# Mutating a minibinder against beta-hydroxyacyl-(acyl-carrier-protein) dehydratase FabA/FabZ

The target was the bacterial dehydratase FabA/FabZ.

Target sequence: MNDVKAYIPHREPFLFVDEIIEMDDKSIKTKKYIAPGEYFFKGHYPGYPVMPGVLMCEAMMQSGAILIAHCQNKDLLSNVPVVSKINNVKFKNMVLPESTIEMHVELTDKISSAYYLKGKAFVNSKVVVSMDFACALVNKGEDT

Starting binder: GEEEEGGRVMAEFDDKLQAALAKDDRKALEALYKEAEEIGKSDNKLVRQVAALVKRFISMVLNN

In silico complex, binder last:
Amino acid sequence: MNDVKAYIPHREPFLFVDEIIEMDDKSIKTKKYIAPGEYFFKGHYPGYPVMPGVLMCEAMMQSGAILIAHCQNKDLLSNVPVVSKINNVKFKNMVLPESTIEMHVELTDKISSAYYLKGKAFVNSKVVVSMDFACALVNKGEDT
Amino acid sequence: GEEEEGGRVMAEFDDKLQAALAKDDRKALEALYKEAEEIGKSDNKLVRQVAALVKRFISMVLNN
Repeated sequence: MNDVKAYIPHREPFLFVDEIIEMDDKSIKTKKYIAPGEYFFKGHYPGYPVMPGVLMCEAMMQSGAILIAHCQNKDLLSNVPVVSKINNVKFKNMVLPESTIEMHVELTDKISSAYYLKGKAFVNSKVVVSMDFACALVNKGEDT
Repeated sequence: GEEEEGGRVMAEFDDKLQAALAKDDRKALEALYKEAEEIGKSDNKLVRQVAALVKRFISMVLNN
């Protein structure tokens, strides 16, 4: 689905959302197939390739950014949702090659210009990671 | 190649990050940030990108 690239600026090899499954004003569900040829499996987990947990978090944050961009109904090139804080990261289960990870993210609060989100990601209906995070909006040129 | 080195670097940082998070070890996170700064000087573009991702992640956890 090409709709993802319309919402966020991330591109390969650091684009971790294939498709938006569902989305409304408060929540989003996305998915990503974790191909066995991904660079992050190369070189070293002899006998047991596992997706890095930090990349599970990245997939979650990209999903949250899509939701915030959608809720704003604004020019994505002018303002970019940027995660500013992460809390309560819990890694529950490993993600193996050829898994599909589903990110379920909900907007829990908006206080001033900050958006607060909660997320869980699943493989085969089991939680692999959960986290809380906050996003702020920045003009595209301000992060340079 | 570049992908093999990028994958190795990603794996090493992720292992250390998960261990530091499990122990709520802020000093370990700060040390990992400094390691990522040094690795970010690599000639390998993928390694630089991994280092940048790790630095950003640590910053968001430490809320700096």

All structures and binding effects described here were predicted by computation, and none was measured.

## M60A

Against the target, the M60A variant was predicted to perform better than the starting design. Binder Met60, in helix 3, had lain across target Met61 and the strand from Val83 to Ile86. Alanine touched only Lys85 and Ile86 but preserved the backbone hydrogen bond to Ile86. A small side chain may let the backbones meet more comfortably. This variant became the reference.

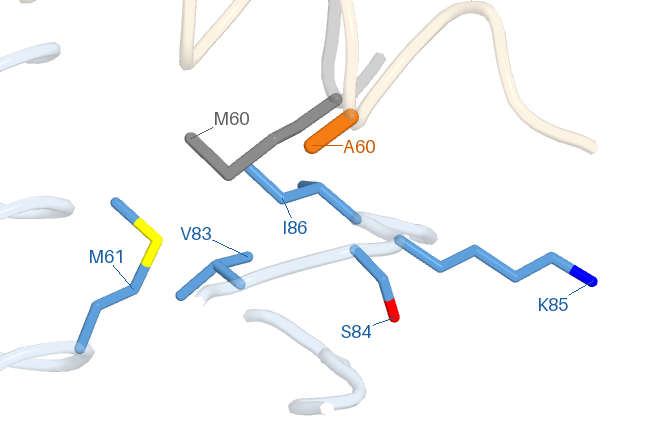
M60A beside target Met61 and Val83 to Ile86, with the old side chain gray, the new one orange and target residues blue. Throughout, dashed lines are the polar contacts of just the one model drawn; only those that persist from model to model count as bonds in the text.

## D14N + Q18E + V54I

With D14N + Q18E + V54I introduced, the binder became a tighter one in the prediction. In helix 1, Asn14 kept the aspartate's hydrogen bonds to target His44 and the Gly53 and Val54 backbone. Glu18 stayed against target Phe91 and added a hydrogen bond to the Gly53 backbone. In helix 3, the larger Ile54 reached target Val54. Either new contact could have helped, and all three mutations entered the reference together.

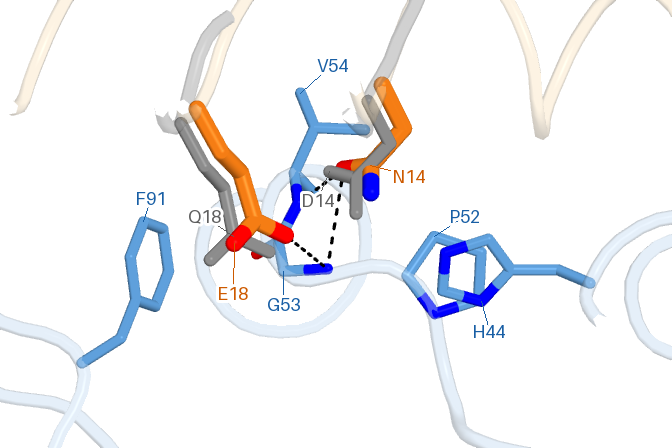
D14N and Q18E with target His44, Pro52, Gly53, Val54 and Phe91.

## D15N + A60H

Swapped into the reference, D15N + A60H impaired predicted binding. Binder Asp15 had hydrogen-bonded to target His44 and Tyr45, whereas neutral asparagine only grazed Tyr45. His60 covered more of the target strand and bonded to the Val83 backbone. That gain may have failed to offset the lost carboxylate, or the ring's bulk may itself have been a cost.

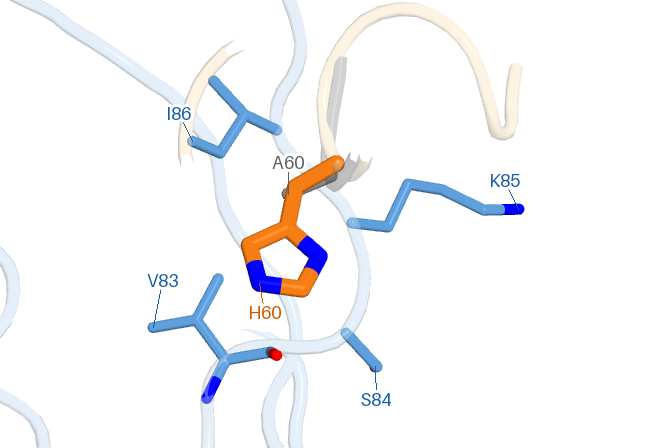
A60H with target Val83, Ser84, Lys85 and Ile86.

## E4W + R8T

The E4W + R8T variant was computed to perform worse than the reference. Tryptophan still leaned on target Lys42 but could not replace the salt bridge made by binder Glu4. Binder position 8 only brushed target Gly43 with either residue, so the lost charge pair seemed the likelier cause.

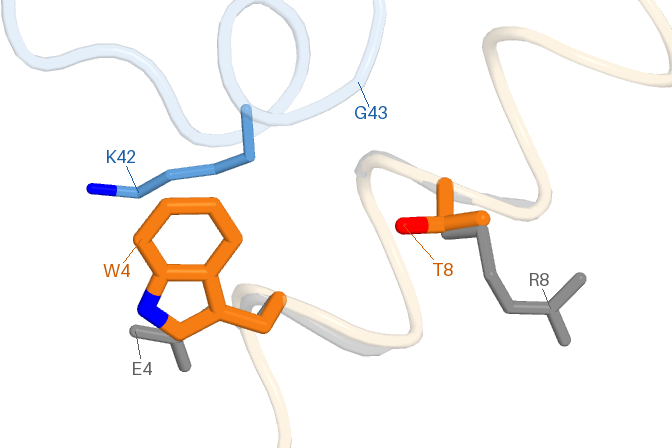
E4W and R8T with target Lys42 and Gly43.

## M10W + N14I + Q49M

Once M10W + N14I + Q49M was introduced, modelled binding became far weaker. Binder Met10 had nestled among target Tyr39, Pro52 and Leu55, while the rigid tryptophan hardly reached Pro52. Ile14 retained nonpolar contact, but its side chain could make none of asparagine's hydrogen bonds. These losses in helix 1 probably outweighed Met49's added contact with target Pro13.

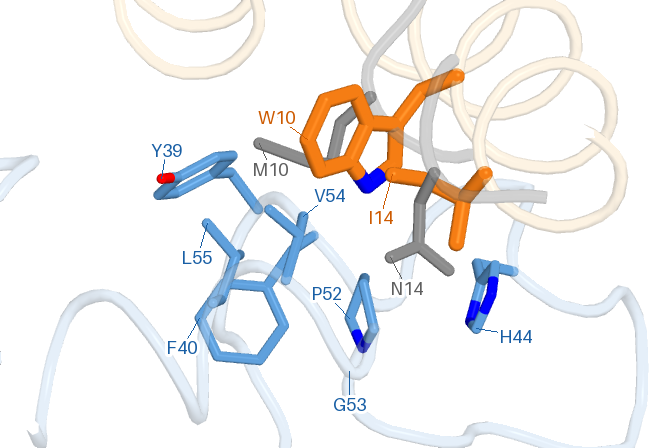
N14I and M10W with target Tyr39, His44, Pro52 to Leu55 and Phe40.

## E4D + G7D + F57V

The E4D + G7D + F57V change greatly impaired predicted binding. Binder Phe57 had contacted target Val54, Cys57, Met61 and Ile86, of which valine reached only Ile86. The shorter Asp4 lost the salt bridge to target Lys42, and Asp7 pressed against Tyr39 and Lys42 where glycine had left room. Any of these could have contributed.

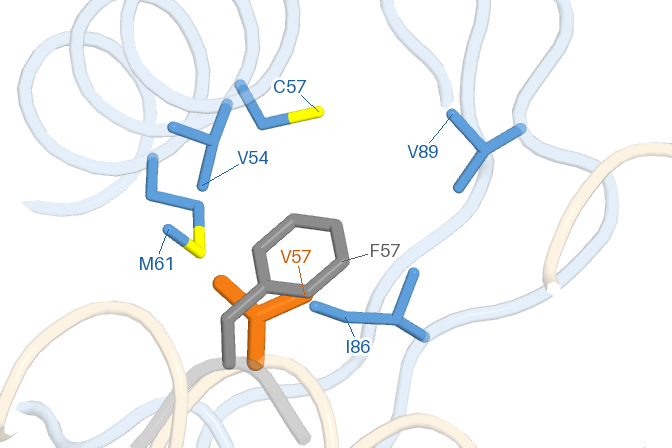
F57V with target Val54, Cys57, Met61, Ile86 and Val89.

## G7D + L53I

In the model, the G7D + L53I variant performed far worse than the reference. Binder Leu53 had spanned target Phe14, Val54, Leu55 and Glu58, but isoleucine, which branches nearer the backbone, kept only Phe14. Asp7 again met target Tyr39 and Lys42, while binder Glu3 and Glu4 lost their packing against that lysine. Both poor shape at 53 and crowding at 7 were plausible.

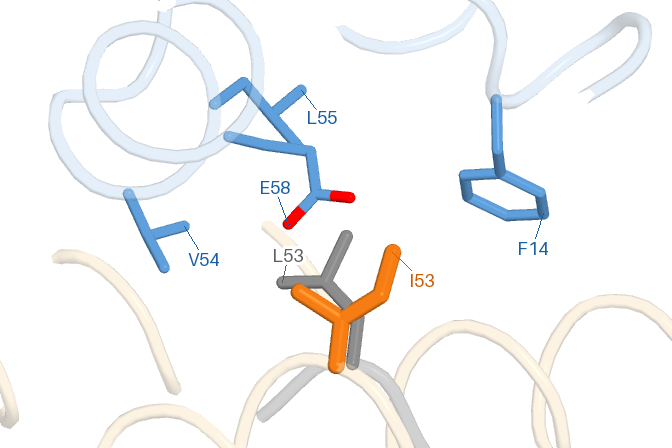
L53I with target Phe14, Val54, Leu55 and Glu58.

## L46M

With L46M in place, the binder was expected to bind more weakly. In helix 3, Leu46 had rested on target Phe14 and Tyr39, and methionine traded Phe14 for Pro13. Binder Met10 and Val50 also lost touch with Tyr39. Branched leucine apparently fitted this aromatic patch better than a flexible, linear chain.

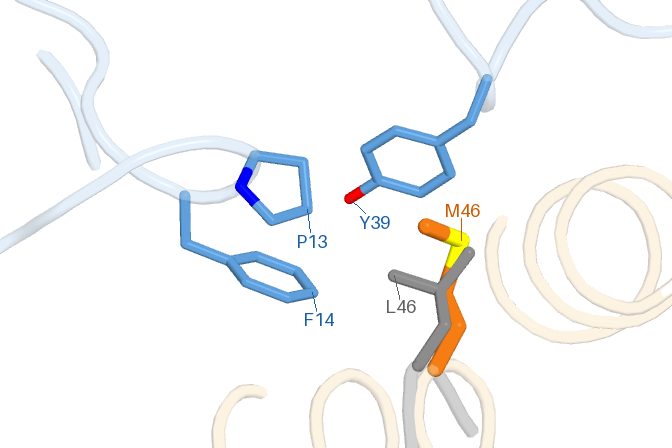
L46M with target Pro13, Phe14 and Tyr39.

## G6A

Placed in the reference, G6A left predicted binding essentially unaltered. The added methyl group on helix 1 settled against target Tyr39, which glycine had only skimmed, while binder Met10 exchanged Tyr39 for target Val54. Contacts seemed redistributed without net benefit, and Gly6 was retained.

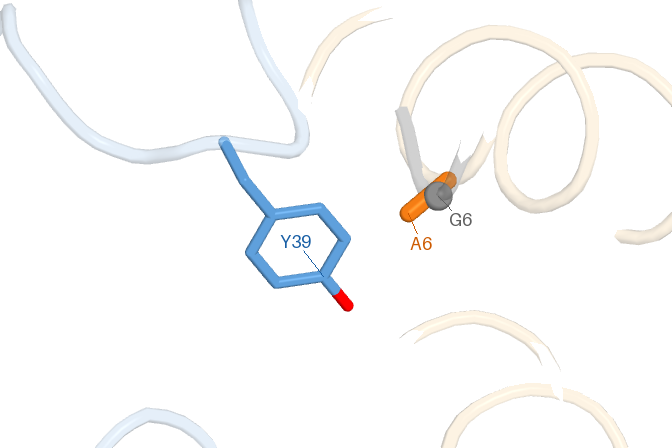
G6A with target Tyr39.

## M10K + A60G

The M10K + A60G variant was predicted to fare far worse than the reference. Charged Lys10 gave up methionine's hydrophobic packing and made only glancing contact with target Tyr39. Gly60 kept the backbone bond to target Ile86 but lost alanine's packing there and on Lys85. Glycine also tends to destabilize helices, so either mutation could have been costly.

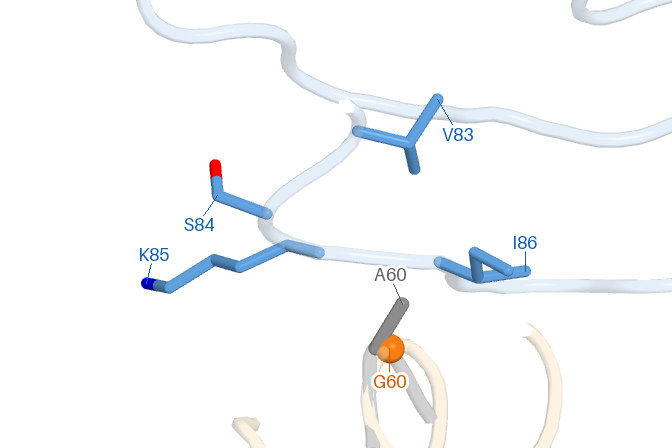
A60G with target Val83, Ser84, Lys85 and Ile86.

## E18Q + A60T

Once E18Q + A60T was introduced, computed binding became weaker. Binder Gln18 kept glutamate's contacts with target Gly53 and Phe91. Thr60 touched more of the target strand but lost the backbone hydrogen bond to Ile86. This pointed to threonine's branched side chain, although the lost charge at 18 could not be excluded.

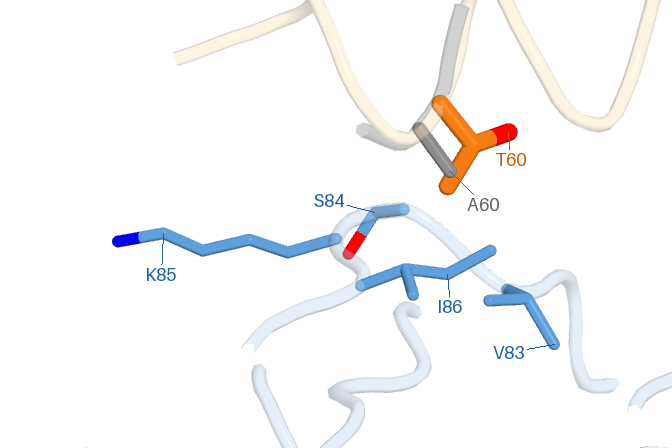
A60T with target Val83, Ser84, Lys85 and Ile86.

## F57K

Swapped into the reference, F57K sharply impaired modelled binding. Lysine still lay along target Val54, Cys57 and Met61 and even formed a salt bridge with Glu58, but it lost Ile86. The new charge pair apparently could not compensate for removing an aromatic ring from a largely hydrophobic site.

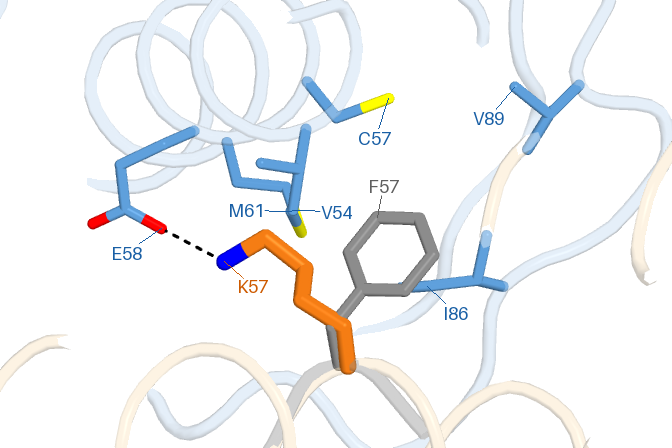
F57K with target Val54, Cys57, Glu58, Met61, Ile86 and Val89.

## N63Y

The N63Y variant was predicted to perform on par with the reference. In the binder's terminal loop, tyrosine gave up Asn63's hydrogen bond to the target Ser84 backbone, while neighbouring Asn64 gained contact with target Lys85. This edge of the interface seemed tolerant, and Asn63 stayed.

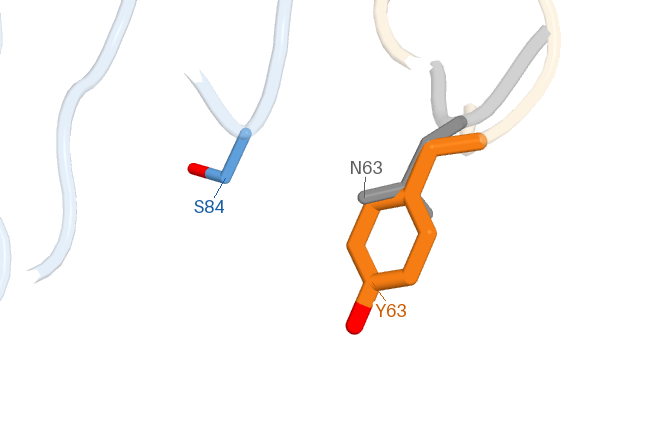
N63Y with target Ser84.

## G7V + E18T + F57V

With G7V + E18T + F57V, the binder became far weaker in the prediction. Val57 again reached only target Ile86, and the shorter Thr18 lost the hydrogen bond to the target Gly53 backbone. Like aspartate earlier, Val7 met target Tyr39 and Lys42 while binder Glu3 and Glu4 lost packing on Lys42. The recurrence suggested limited room at position 7, though that mutation was not isolated.

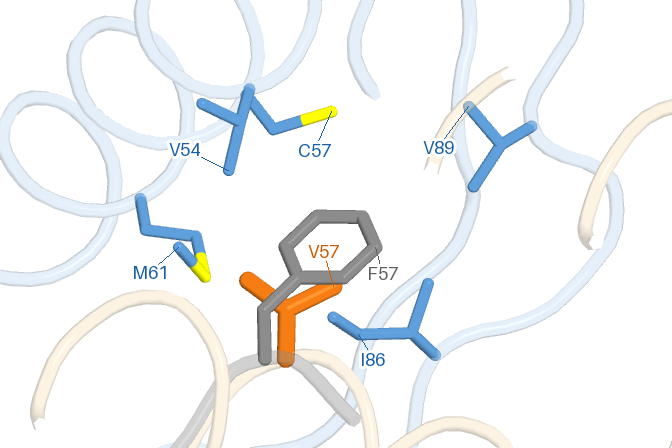
F57V with target Val54, Cys57, Met61, Ile86 and Val89.

## M10F + Q49F + L53W

The M10F + Q49F + L53W change severely impaired predicted binding. Phe10 exchanged target Tyr39 for Val54, Phe49 remained on target Phe14, and Trp53 lost target Leu55 while hydrogen-bonding to Glu58. Binder Val50 lost both of its aromatic partners. The larger rings may together have disturbed the close fit of the helices.

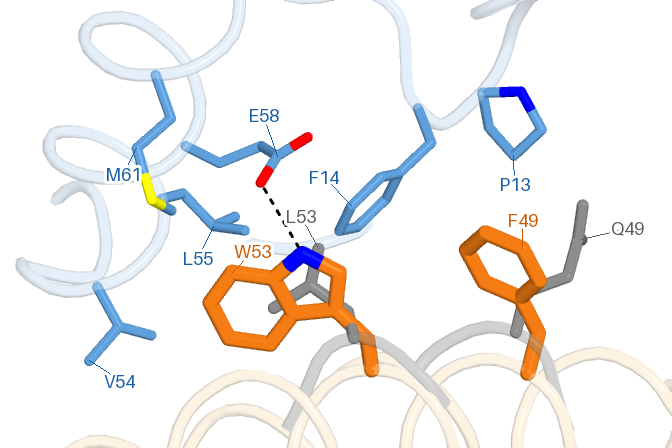
L53W and Q49F with target Pro13, Phe14, Val54, Leu55, Glu58 and Met61.

## Q49Y + F57L + N63Q

Against the target, the Q49Y + F57L + N63Q variant was computed to roughly match the reference. Leu57 held target Val54 and Met61 but lost Cys57 and Ile86. Tyr49 stayed on target Phe14 and hydrogen-bonded to Glu58, which also gained a salt bridge from binder Arg56. Gln63 traded the bond to target Ser84 for contact with Lys85. Gains may have balanced losses, and the reference was unchanged.

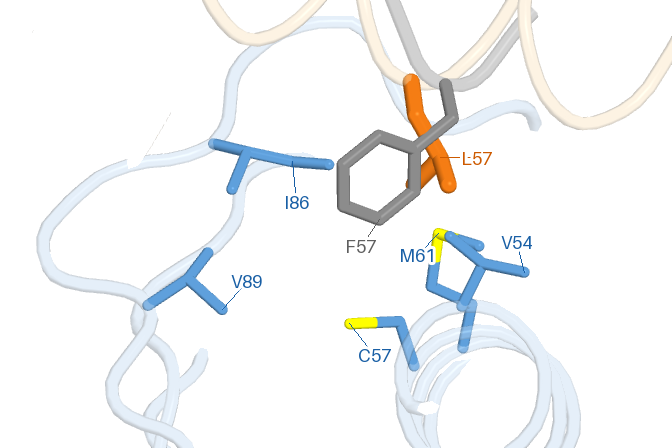
F57L with target Val54, Cys57, Met61, Ile86 and Val89.

## E3L + N14S + F57L

Once E3L + N14S + F57L was introduced, expected binding became far weaker. Leu3 kept target Tyr39 but lost glutamate's salt bridge to Lys42. Ser14 preserved the bonds to the target backbone but not the one to His44. Leu57 made the same reduced contacts as in the preceding variant, so the helix 1 mutations, or the lack of compensation from Tyr49, might explain the drop.

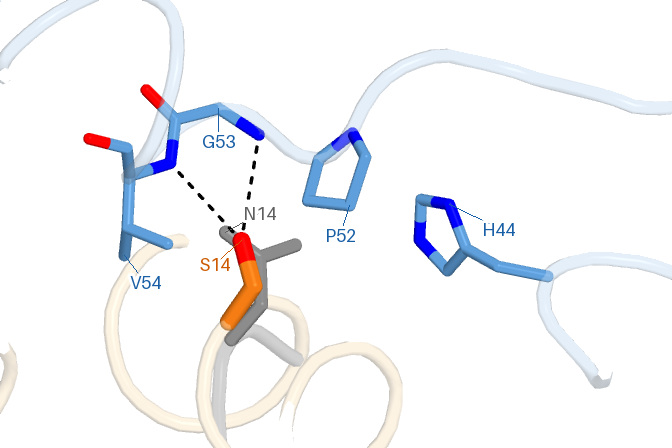
N14S with target His44, Pro52, Gly53 and Val54.

## E12H + F13L

Swapped into the reference, E12H + F13L boosted predicted binding. Neither of these helix 1 positions had a lasting contact with the target before or after, so the contacts did not explain the gain. An effect on the binder's own fold was possible. Both mutations were carried forward.

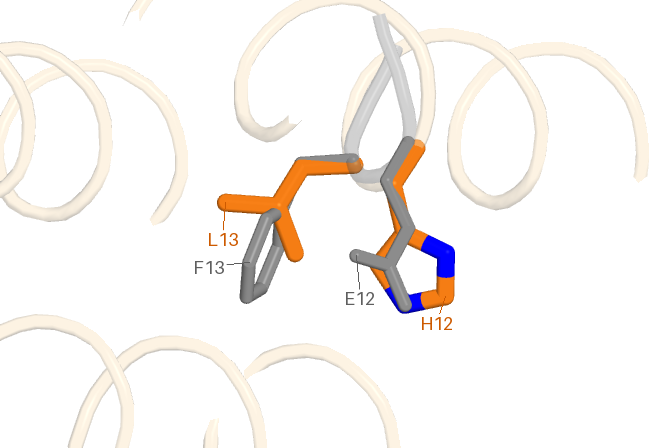
E12H and F13L, with no target residue near enough to be drawn.

## N14H + F57G

The N14H + F57G variant was predicted to perform far worse than the reference. No reliable bound arrangement emerged, so its contacts could not be described. Histidine replaced the binder asparagine that bonded to the target Gly53 and Val54 backbone, and glycine removed the hydrophobic ring at 57. Either might have undermined the fit.

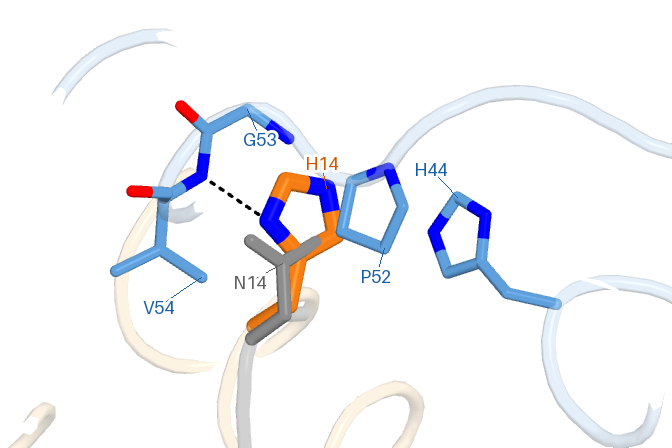
N14H with target His44, Pro52, Gly53 and Val54.

## The final design and what the target favors

The best design combined E12H + F13L + D14N + Q18E + V54I + M60A. It was predicted to bind far better than the starting design, through a confidently modelled interface.

Final binder: GEEEEGGRVMAHLNDKLEAALAKDDRKALEALYKEAEEIGKSDNKLVRQVAALIKRFISAVLNN

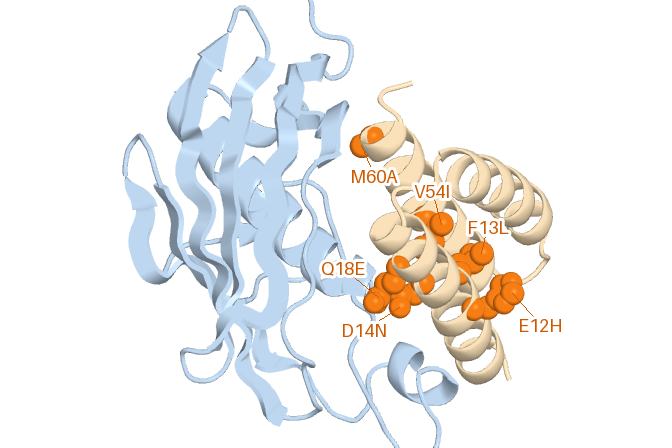
The final complex, with the target pale blue, the binder pale orange and the side chains that differ from the start as orange spheres.

The predictions favored a closely fitted hydrophobic centre: binder Leu46 on target Phe14 and Tyr39, Met10 and Leu53 around target Val54 and Leu55, and Phe57 against target Val54, Cys57, Met61 and Ile86. At binder position 60 they favored alanine, with its backbone bonded to target Ile86.

On helix 1 they favored polar partners: binder Glu3 and Glu4 for target Lys42, Asn14 and Glu18 for the target backbone around Gly53, and Asp15 for target His44 and Tyr45. Binder positions 6 and 63 appeared more forgiving.

The predictions argued against methionine at binder position 46 and lysine at 57. Less certainly, because these came in combinations, they disfavored removing the carboxylates at 3, 4 and 15, enlarging Gly7, placing lysine or large rings at 10, reshaping Leu53, or shrinking Phe57 to valine or glycine. Throughout, additional contacts alone did not guarantee better predicted binding.